The binder covers a target helix running from a glutamate to a histidine, the loop and strand that follow it, and an aspartate in a separate loop. This surface, a mix of charged and nonpolar side chains, belongs to a nucleotidyltransferase domain-containing protein from a Candidatus Woesearchaeota archaeon.

Target sequence: MNIKSIVSQLRKLDTKHRIKFILLFGSSATGKNTPMSDIDIAVYYEGTKEERFRFRMKASGHLPDKADVHIFQDVPLTVQKEMLQGKVVYVGDKNVLYDKNFRVMKEFNRFEKYYNECIEAYETA

Starting sequence of the 73-residue minibinder: PPFPLGKNVTVGDLETLAEMAKKATVEEIEEILEILDSFKGQLVDPDNPNAEELKKAFENARKTIEELKKEKQ

Computed backbone of the complex, before any changes:
Amino acid sequence: MNIKSIVSQLRKLDTKHRIKFILLFGSSATGKNTPMSDIDIAVYYEGTKEERFRFRMKASGHLPDKADVHIFQDVPLTVQKEMLQGKVVYVGDKNVLYDKNFRVMKEFNRFEKYYNECIEAYETA
Amino acid sequence: PPFPLGKNVTVGDLETLAEMAKKATVEEIEEILEILDSFKGQLVDPDNPNAEELKKAFENARKTIEELKKEKQ
């Protein structure tokens, strides 16, 4: 199953049009994957935590084992950054995509600065 | 991290489905059972070192959810 088929299946399962973007990340985004490699997919699904969980479970059961579905809102900031550096394969709402890209990069830069300051303080103490 | 497995589902995910079924209607429980059934192919991966644990958790979750369905009917 290729990425176009995966996106099509995800959109078919999304009957209420809650998916705002889908990203391909990891080795599949760099083009260094093989037919045996996992396909790492990030889905931004607008809903409560319970609704996002149900969708992840439904999507995972309807896609091949090699398709690894992640919910963008439910992973740590560093993983969100990695996801956004991948390839955009579907956009349901570009304003949501642009807003999340801006916010994640802003928060990651703040986190990185704080972390570096803590490391420096520890090493000089 | 060691995985989900069938790599797309964990023991914790299965336990969460069972907890959700406690507050669910019979119709919602049937939807949860359909989700569980969709994982059958993933639970038989012989290369998964946690396959037996996951299979037990799946069977336990399914049994629990079916009992809840009977209680609500």
């Amino acid at each position: 199953m290729n990425i176009k088929s995966i996106v099509s299946q995800l959109r078919k399962l999304d009957t209420k049009h809650r998916i705002k973007f889908i990203l391909l990340f990891g080795s599949s985004a760099t083009g260094k994957n093989t037919p045996m490699s996992d396909i790492d997919i990030a889905v931004y699904y607008e809903g409560t935590k319970e609704e996002r969980f149900r969708f992840r479970m439904k999507a995972s059961g309807h896609l091949p084992d090699k398709a690894d579905v992640h919910i963008f809102q439910d992973v740590p900031l560093t993983v969100q950054k990695e996801m956004l550096q991948g390839k955009v394969v579907y956009v349901g709402d570009k304003n949501v995509l642009y807003d999340k890209n801006f916010r994640v990069m802003k928060e990651f830069n703040r986190f990185e600065k704080y972390y570096n300051e803590c490391i420096e303080a520890y090493e000089t103490a | 991290p060691p995985f989900p497995l069938g790599k797309n589902v964990t023991v914790g995910d299965l336990e969460t489905l069972a907890e959700m079924a406690k507050k669910a209607t019979v119709e919602e429980i049937e939807e949860i059972l359909e989700i569980l059934d969709s994982f059958k192919g993933q639970l038989v991966d012989p290369d998964n070192p946690n396959a037996e644990e996951l299979k037990k958790a799946f069977e336990n979750a399914r049994k629990t959810i079916e009992e809840l369905k009977k209680e609500k009917q």

All structures and outcomes here come from computer prediction, not from experiment. Each mutant changes one binder residue and is compared with the working design, the best one so far.

## Ile35Glu

What does Ile35Glu do in the binder's second helix? It is predicted to impair binding severely. Isoleucine packs against target Met57 and Lys58, whereas the glutamate mutant cannot be placed on the target with confidence. A carboxylate probably suits this nonpolar contact poorly, even with a lysine nearby. Ile35 stays.

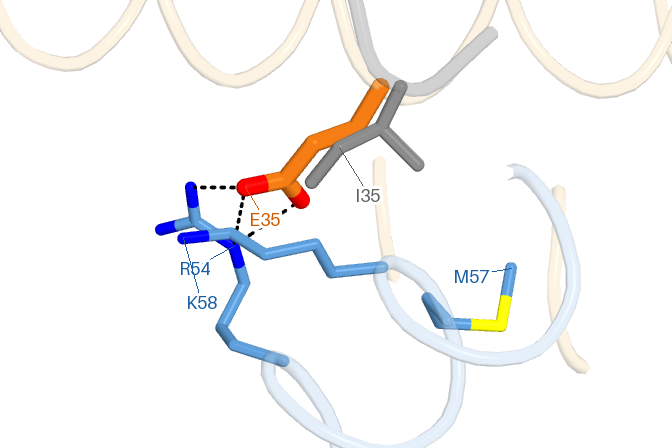
Ile35Glu, with the old side chain in gray, the new one in orange and target Arg54, Met57 and Lys58 in blue. Here and below, any dashes link polar atoms that lie close in one sampled model; a bond that most other predictions lack is treated as absent in the text.

## Thr10Ser

How does Thr10Ser, which removes a methyl group from a binder loop, fare? The change is computed to be favorable and enters the working design. Neither residue keeps a steady contact with the target, and elsewhere binder Gln42 stops packing against target Asp65. These contacts do not explain the gain.

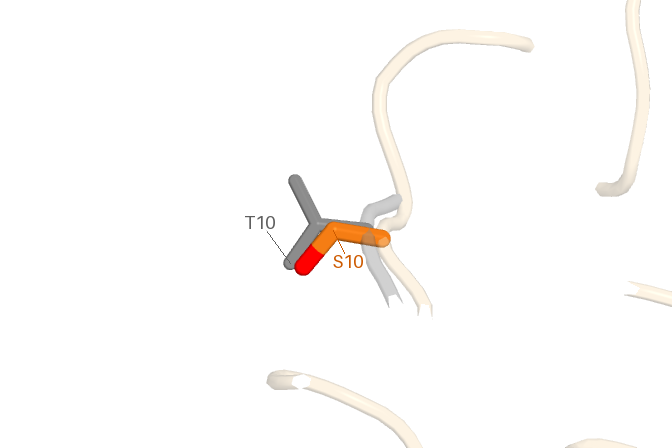
Thr10Ser, with no target residue near enough to be drawn.

## Ser38Val

What follows from Ser38Val in the second helix? It is predicted to destabilize the complex greatly and is dropped. Serine lies against target Gly61, and valine reaches His62 as well. Binder Glu31 gains a salt bridge to target Arg54, while binder Lys7 loses its packing on target Asp65. Added contacts evidently need not help: a branched side chain may crowd the end of the target helix.

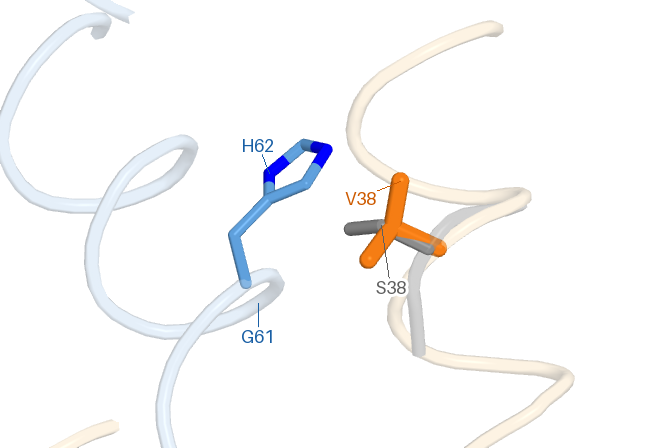
Ser38Val beside target Gly61 and His62.

## Val9Ile

What is the effect of Val9Ile, one extra carbon in a loop? Binding is predicted to be strongly impaired, so valine remains. Both residues pack on target Met57. In the mutant, however, binder Asn8 loses its hydrogen bond to the backbone of target Asp65, and binder Leu17 comes off Met57. The extra bulk may push neighboring parts of the binder out of position.

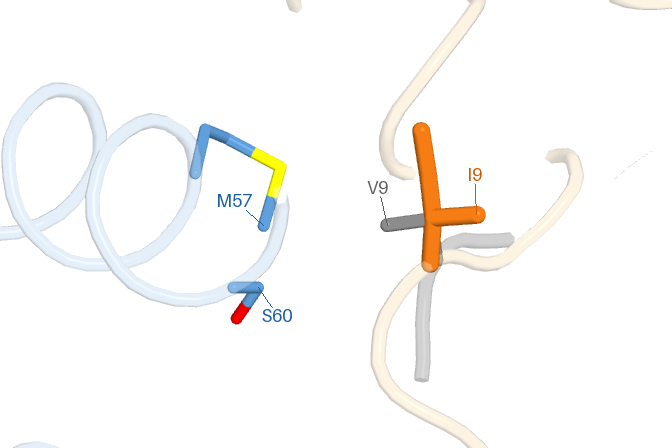
Val9Ile with target Met57 and Ser60.

## Leu43Glu

How does the complex respond to Leu43Glu in the loop after the second helix? The change is predicted to stabilize it and joins Thr10Ser in the working design. Neither side chain touches the target steadily. Elsewhere, the backbone of binder Lys7 gains a hydrogen bond to target Asp65, and binder Glu31 forms a salt bridge with target Arg54. The benefit therefore seems indirect.

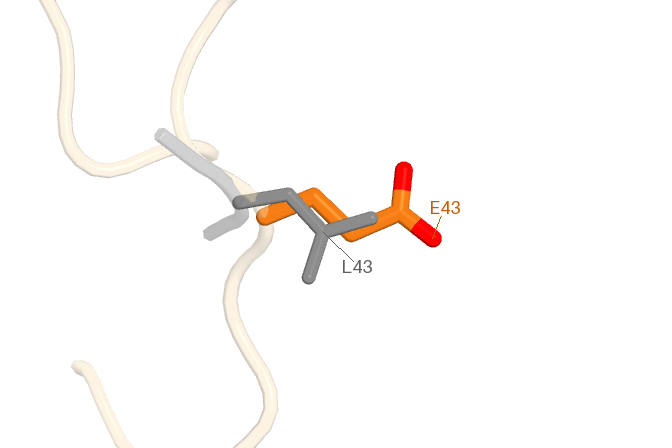
Leu43Glu, with no target residue within drawing range.

## Gly6Glu

What happens with Gly6Glu, near the binder's N-terminus? It is computed to be unfavorable and is set aside. Glycine only grazes target Asp65, and glutamate only grazes target His70. Binder Lys7 and Asn8 each lose a hydrogen bond to Asp65, and binder Ile35 loses the packing it has by now on target Arg54. The loop may need glycine's flexibility, or the new charge may be repelled by the target's aspartates.

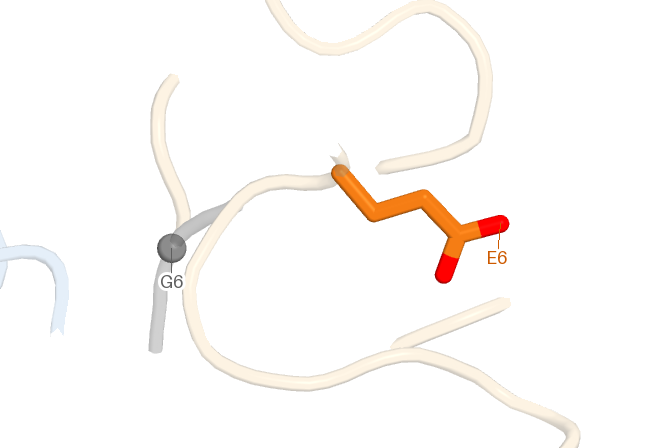
Gly6Glu, with the old binder laid onto the new pose and no target residue close enough to show.

## Asp13Gly

What does Asp13Gly do in the first helix? A large loss of binding is predicted, and the aspartate is kept. Asp13 packs against target Phe53 and Met57 and forms a salt bridge with target Arg56. With glycine, no reliable pose emerges. The change removes both the packing and the charge, and glycine also tends to weaken helices, so this mutant alone cannot separate the causes.

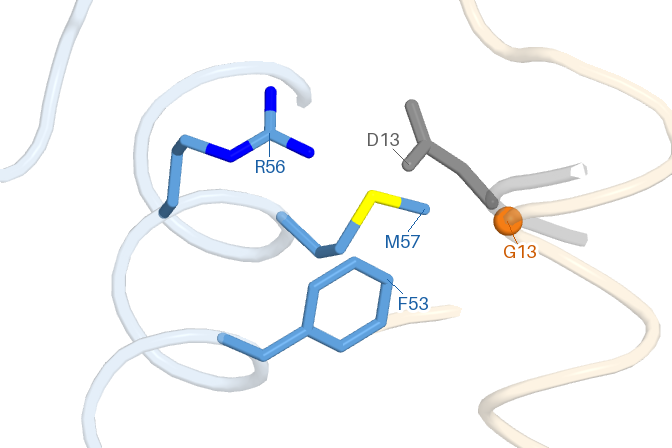
Asp13Gly with target Phe53, Arg56 and Met57.

## Ile35Lys

How does a positive charge, Ile35Lys, fare? It is predicted to destabilize the complex severely and is discarded. Isoleucine rests on target Arg54, Met57 and Lys58, but the lysine mutant has no dependable placement. Repulsion from the basic residues could contribute. Since glutamate also fares badly, though, the likelier shared cause is the loss of compact nonpolar packing.

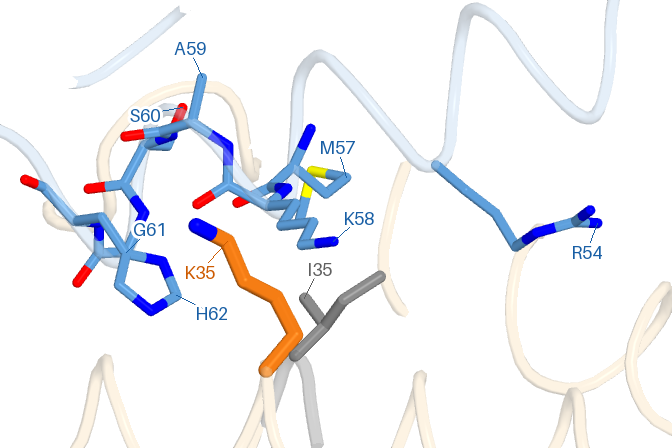
Ile35Lys laid onto the earlier design's pose, beside the target stretch that includes Arg54, Met57 and Lys58.

## Thr16Leu

What comes of Thr16Leu in the first helix? Predicted binding is essentially unchanged, and the working design keeps threonine. Both side chains pack on target Phe53, and leucine finds no new partner. This spot appears to accept a larger, more hydrophobic residue without rewarding it.

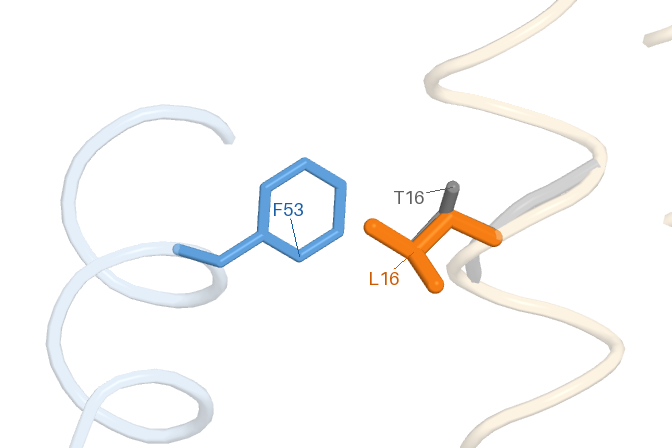
Thr16Leu against target Phe53.

## Asp13Asn

What is the result of Asp13Asn, which swaps an acid for its amide? It is computed to be highly unfavorable, so Asp13 stays. Asparagine is about the same size and could in principle pack on target Phe53 and Met57, yet the mutant's pose is uncertain. Both it and glycine lack a negative charge, which points to the salt bridge with target Arg56 as the key feature.

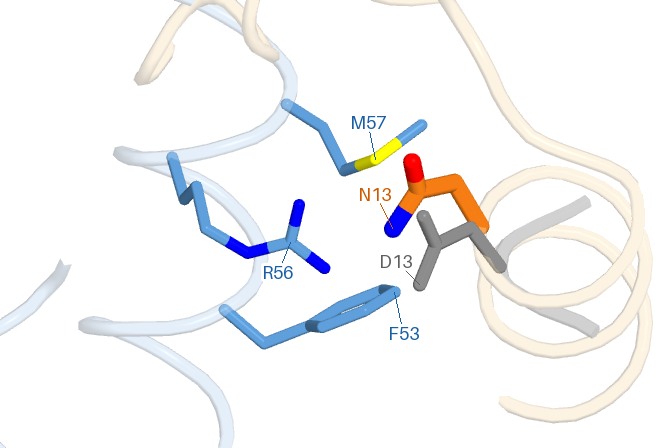
Asp13Asn laid onto the earlier design's pose, with target Phe53, Arg56 and Met57.

## Ile35Tyr

How does an aromatic residue, Ile35Tyr, perform? This change is predicted to impair binding heavily and is not kept. Isoleucine's fit against target Arg54, Met57 and Lys58 gives way to a complex that cannot be modelled with confidence. With acidic, basic and aromatic replacements all faring poorly, the site seems to call for isoleucine's shape as well as its nonpolar character.

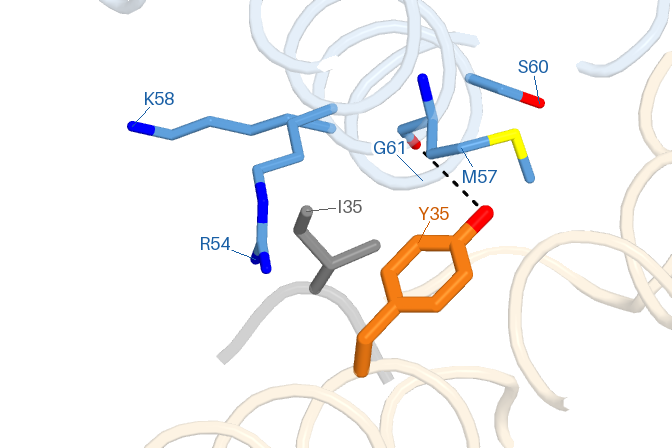
Ile35Tyr among target Arg54, Met57, Lys58, Ser60 and Gly61.

## Phe39Tyr

What does Phe39Tyr do in the second helix? It is computed to be about neutral, and phenylalanine is retained. Either ring packs on target Ser60 and Gly61, and the tyrosine also forms a hydrogen bond to the backbone of target Met57. That bond may only repay the cost of taking a hydroxyl group out of water.

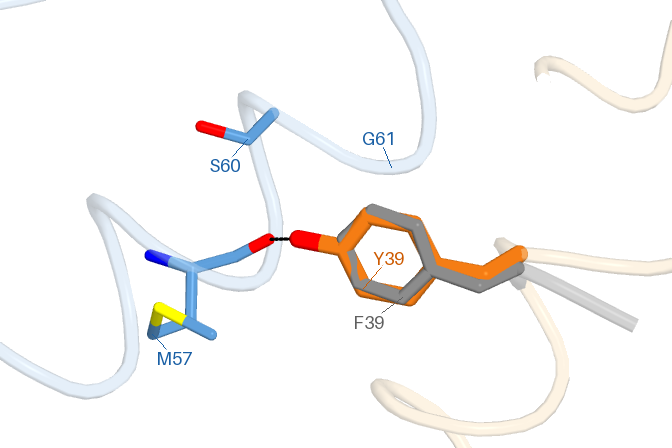
Phe39Tyr with target Met57, Ser60 and Gly61.

## Phe39Val

What about a smaller side chain, Phe39Val? The mutant is predicted to destabilize the complex and is left behind. Phenylalanine covers target Ser60 and Gly61, while valine just brushes Met57 and Gly61. These small target residues expose the helix backbone, which a broad ring can probably cover better than a short branched group.

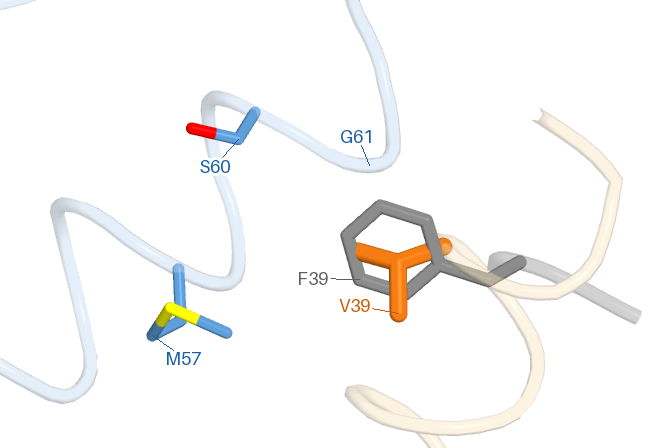
Phe39Val with target Met57, Ser60 and Gly61.

## Lys7Arg

What is the effect of Lys7Arg in the N-terminal loop? Little difference in binding is predicted, so lysine stays. Lys7 forms a salt bridge with target Asp38 and hydrogen bonds with target Asp65. Arginine keeps the Asp38 bridge and trades those hydrogen bonds for a salt bridge and packing with Asp65. Either basic residue seems to suit this acidic patch.

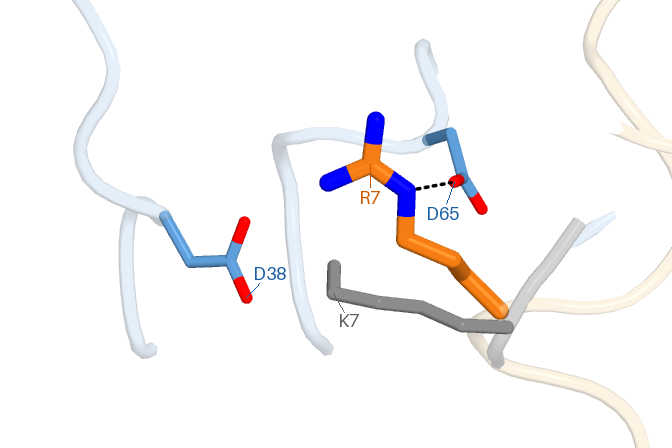
Lys7Arg with target Asp38 and Asp65.

## Leu17Trp

How does Leu17Trp fare in the first helix? It is computed to be very unfavorable and is dropped. Leucine packs on target Phe53 and Met57, whereas the tryptophan mutant yields no trustworthy pose. The large indole ring is probably too bulky for the space between the binder and the target helix.

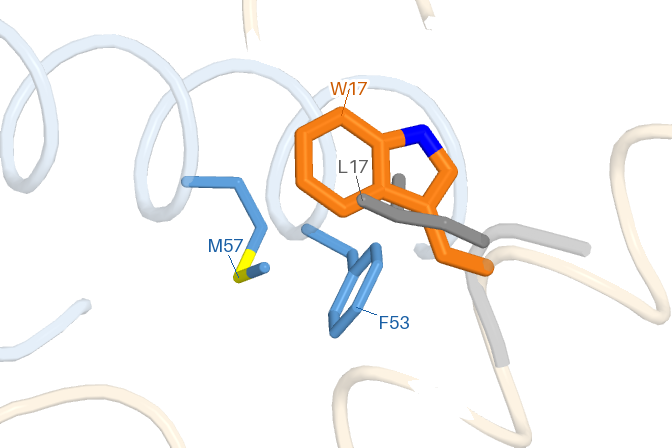
Leu17Trp with target Phe53 and Met57.

## Ile32Asp

What follows from Ile32Asp in the second helix? It is predicted to improve binding and joins Thr10Ser/Leu43Glu in the working design. Isoleucine only packs on target Arg54, while aspartate keeps that packing and adds a salt bridge, replacing the one from binder Glu31. Binder Ser38 also gains contact with target His62, and binder Leu17 leaves target Met57. Position 32 may be the better place from which to pair with the arginine.

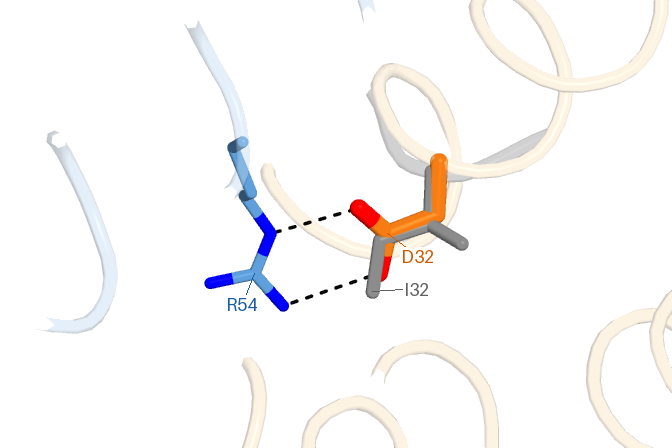
Ile32Asp beside target Arg54.

## Phe39Lys

What does Phe39Lys do? The complex is predicted to be destabilized, and Phe39 remains. The ring's packing on target Ser60 and Gly61 shrinks to a glancing contact with Gly61, and binder Ser38 loses target His62. Like valine, lysine lacks the flat face that phenylalanine and tyrosine share, which likely accounts for the loss.

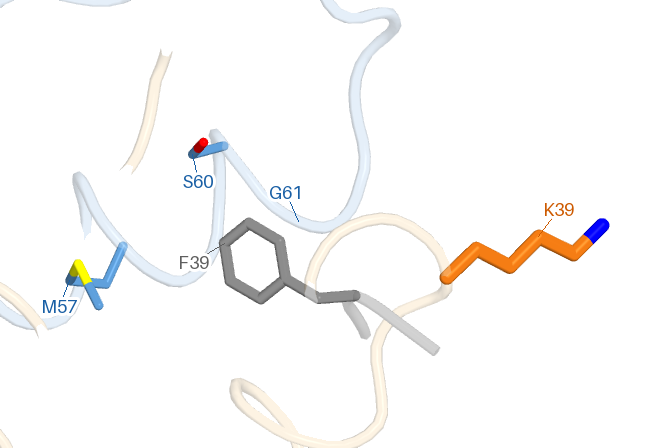
Phe39Lys with target Met57, Ser60 and Gly61.

## The resulting design

The best design overall is Thr10Ser/Ile32Asp/Leu43Glu. It is predicted to bind far better than the starting design, and its interface is modelled with confidence.

Final sequence: PPFPLGKNVSVGDLETLAEMAKKATVEEIEEDLEILDSFKGQEVDPDNPNAEELKKAFENARKTIEELKKEKQ

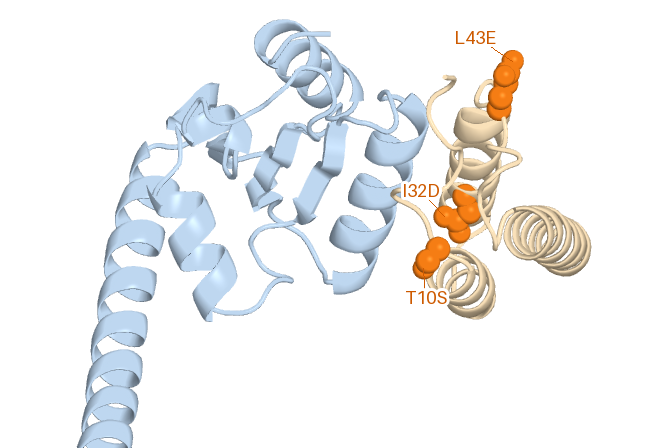
The whole final complex, with the target in pale blue, the binder in pale orange and the side chains that differ from the start as orange spheres.

## What this target wants

The predictions favor nonpolar packing along the target helix, flanked by matched charges. Target Met57 is met by binder Val9 and Ile35, and target Phe53 by binder Thr16, Leu17 and Met20. Positions 9, 17 and 35 appear to need closely fitting aliphatic side chains, while position 16 accepts threonine or leucine. Over target Ser60 and Gly61, the predictions favor an aromatic ring at binder position 39, with a small serine beside it at 38.

Among the charges, they favor binder Asp13 opposite target Arg56, binder Asp32 opposite target Arg54, and lysine or arginine at binder position 7 near target Asp38 and Asp65. Binder Asn8, never varied, hydrogen bonds to the backbone of target Asp65 and Ala67. Ser10 and Glu43 are also favored in the binder's loops, though neither has a steady target contact.

The predictions argue against extra bulk at binder positions 9, 17 and 38, a charged or aromatic residue at 35, loss of the negative charge at 13, loss of the ring at 39, and glutamate in place of Gly6.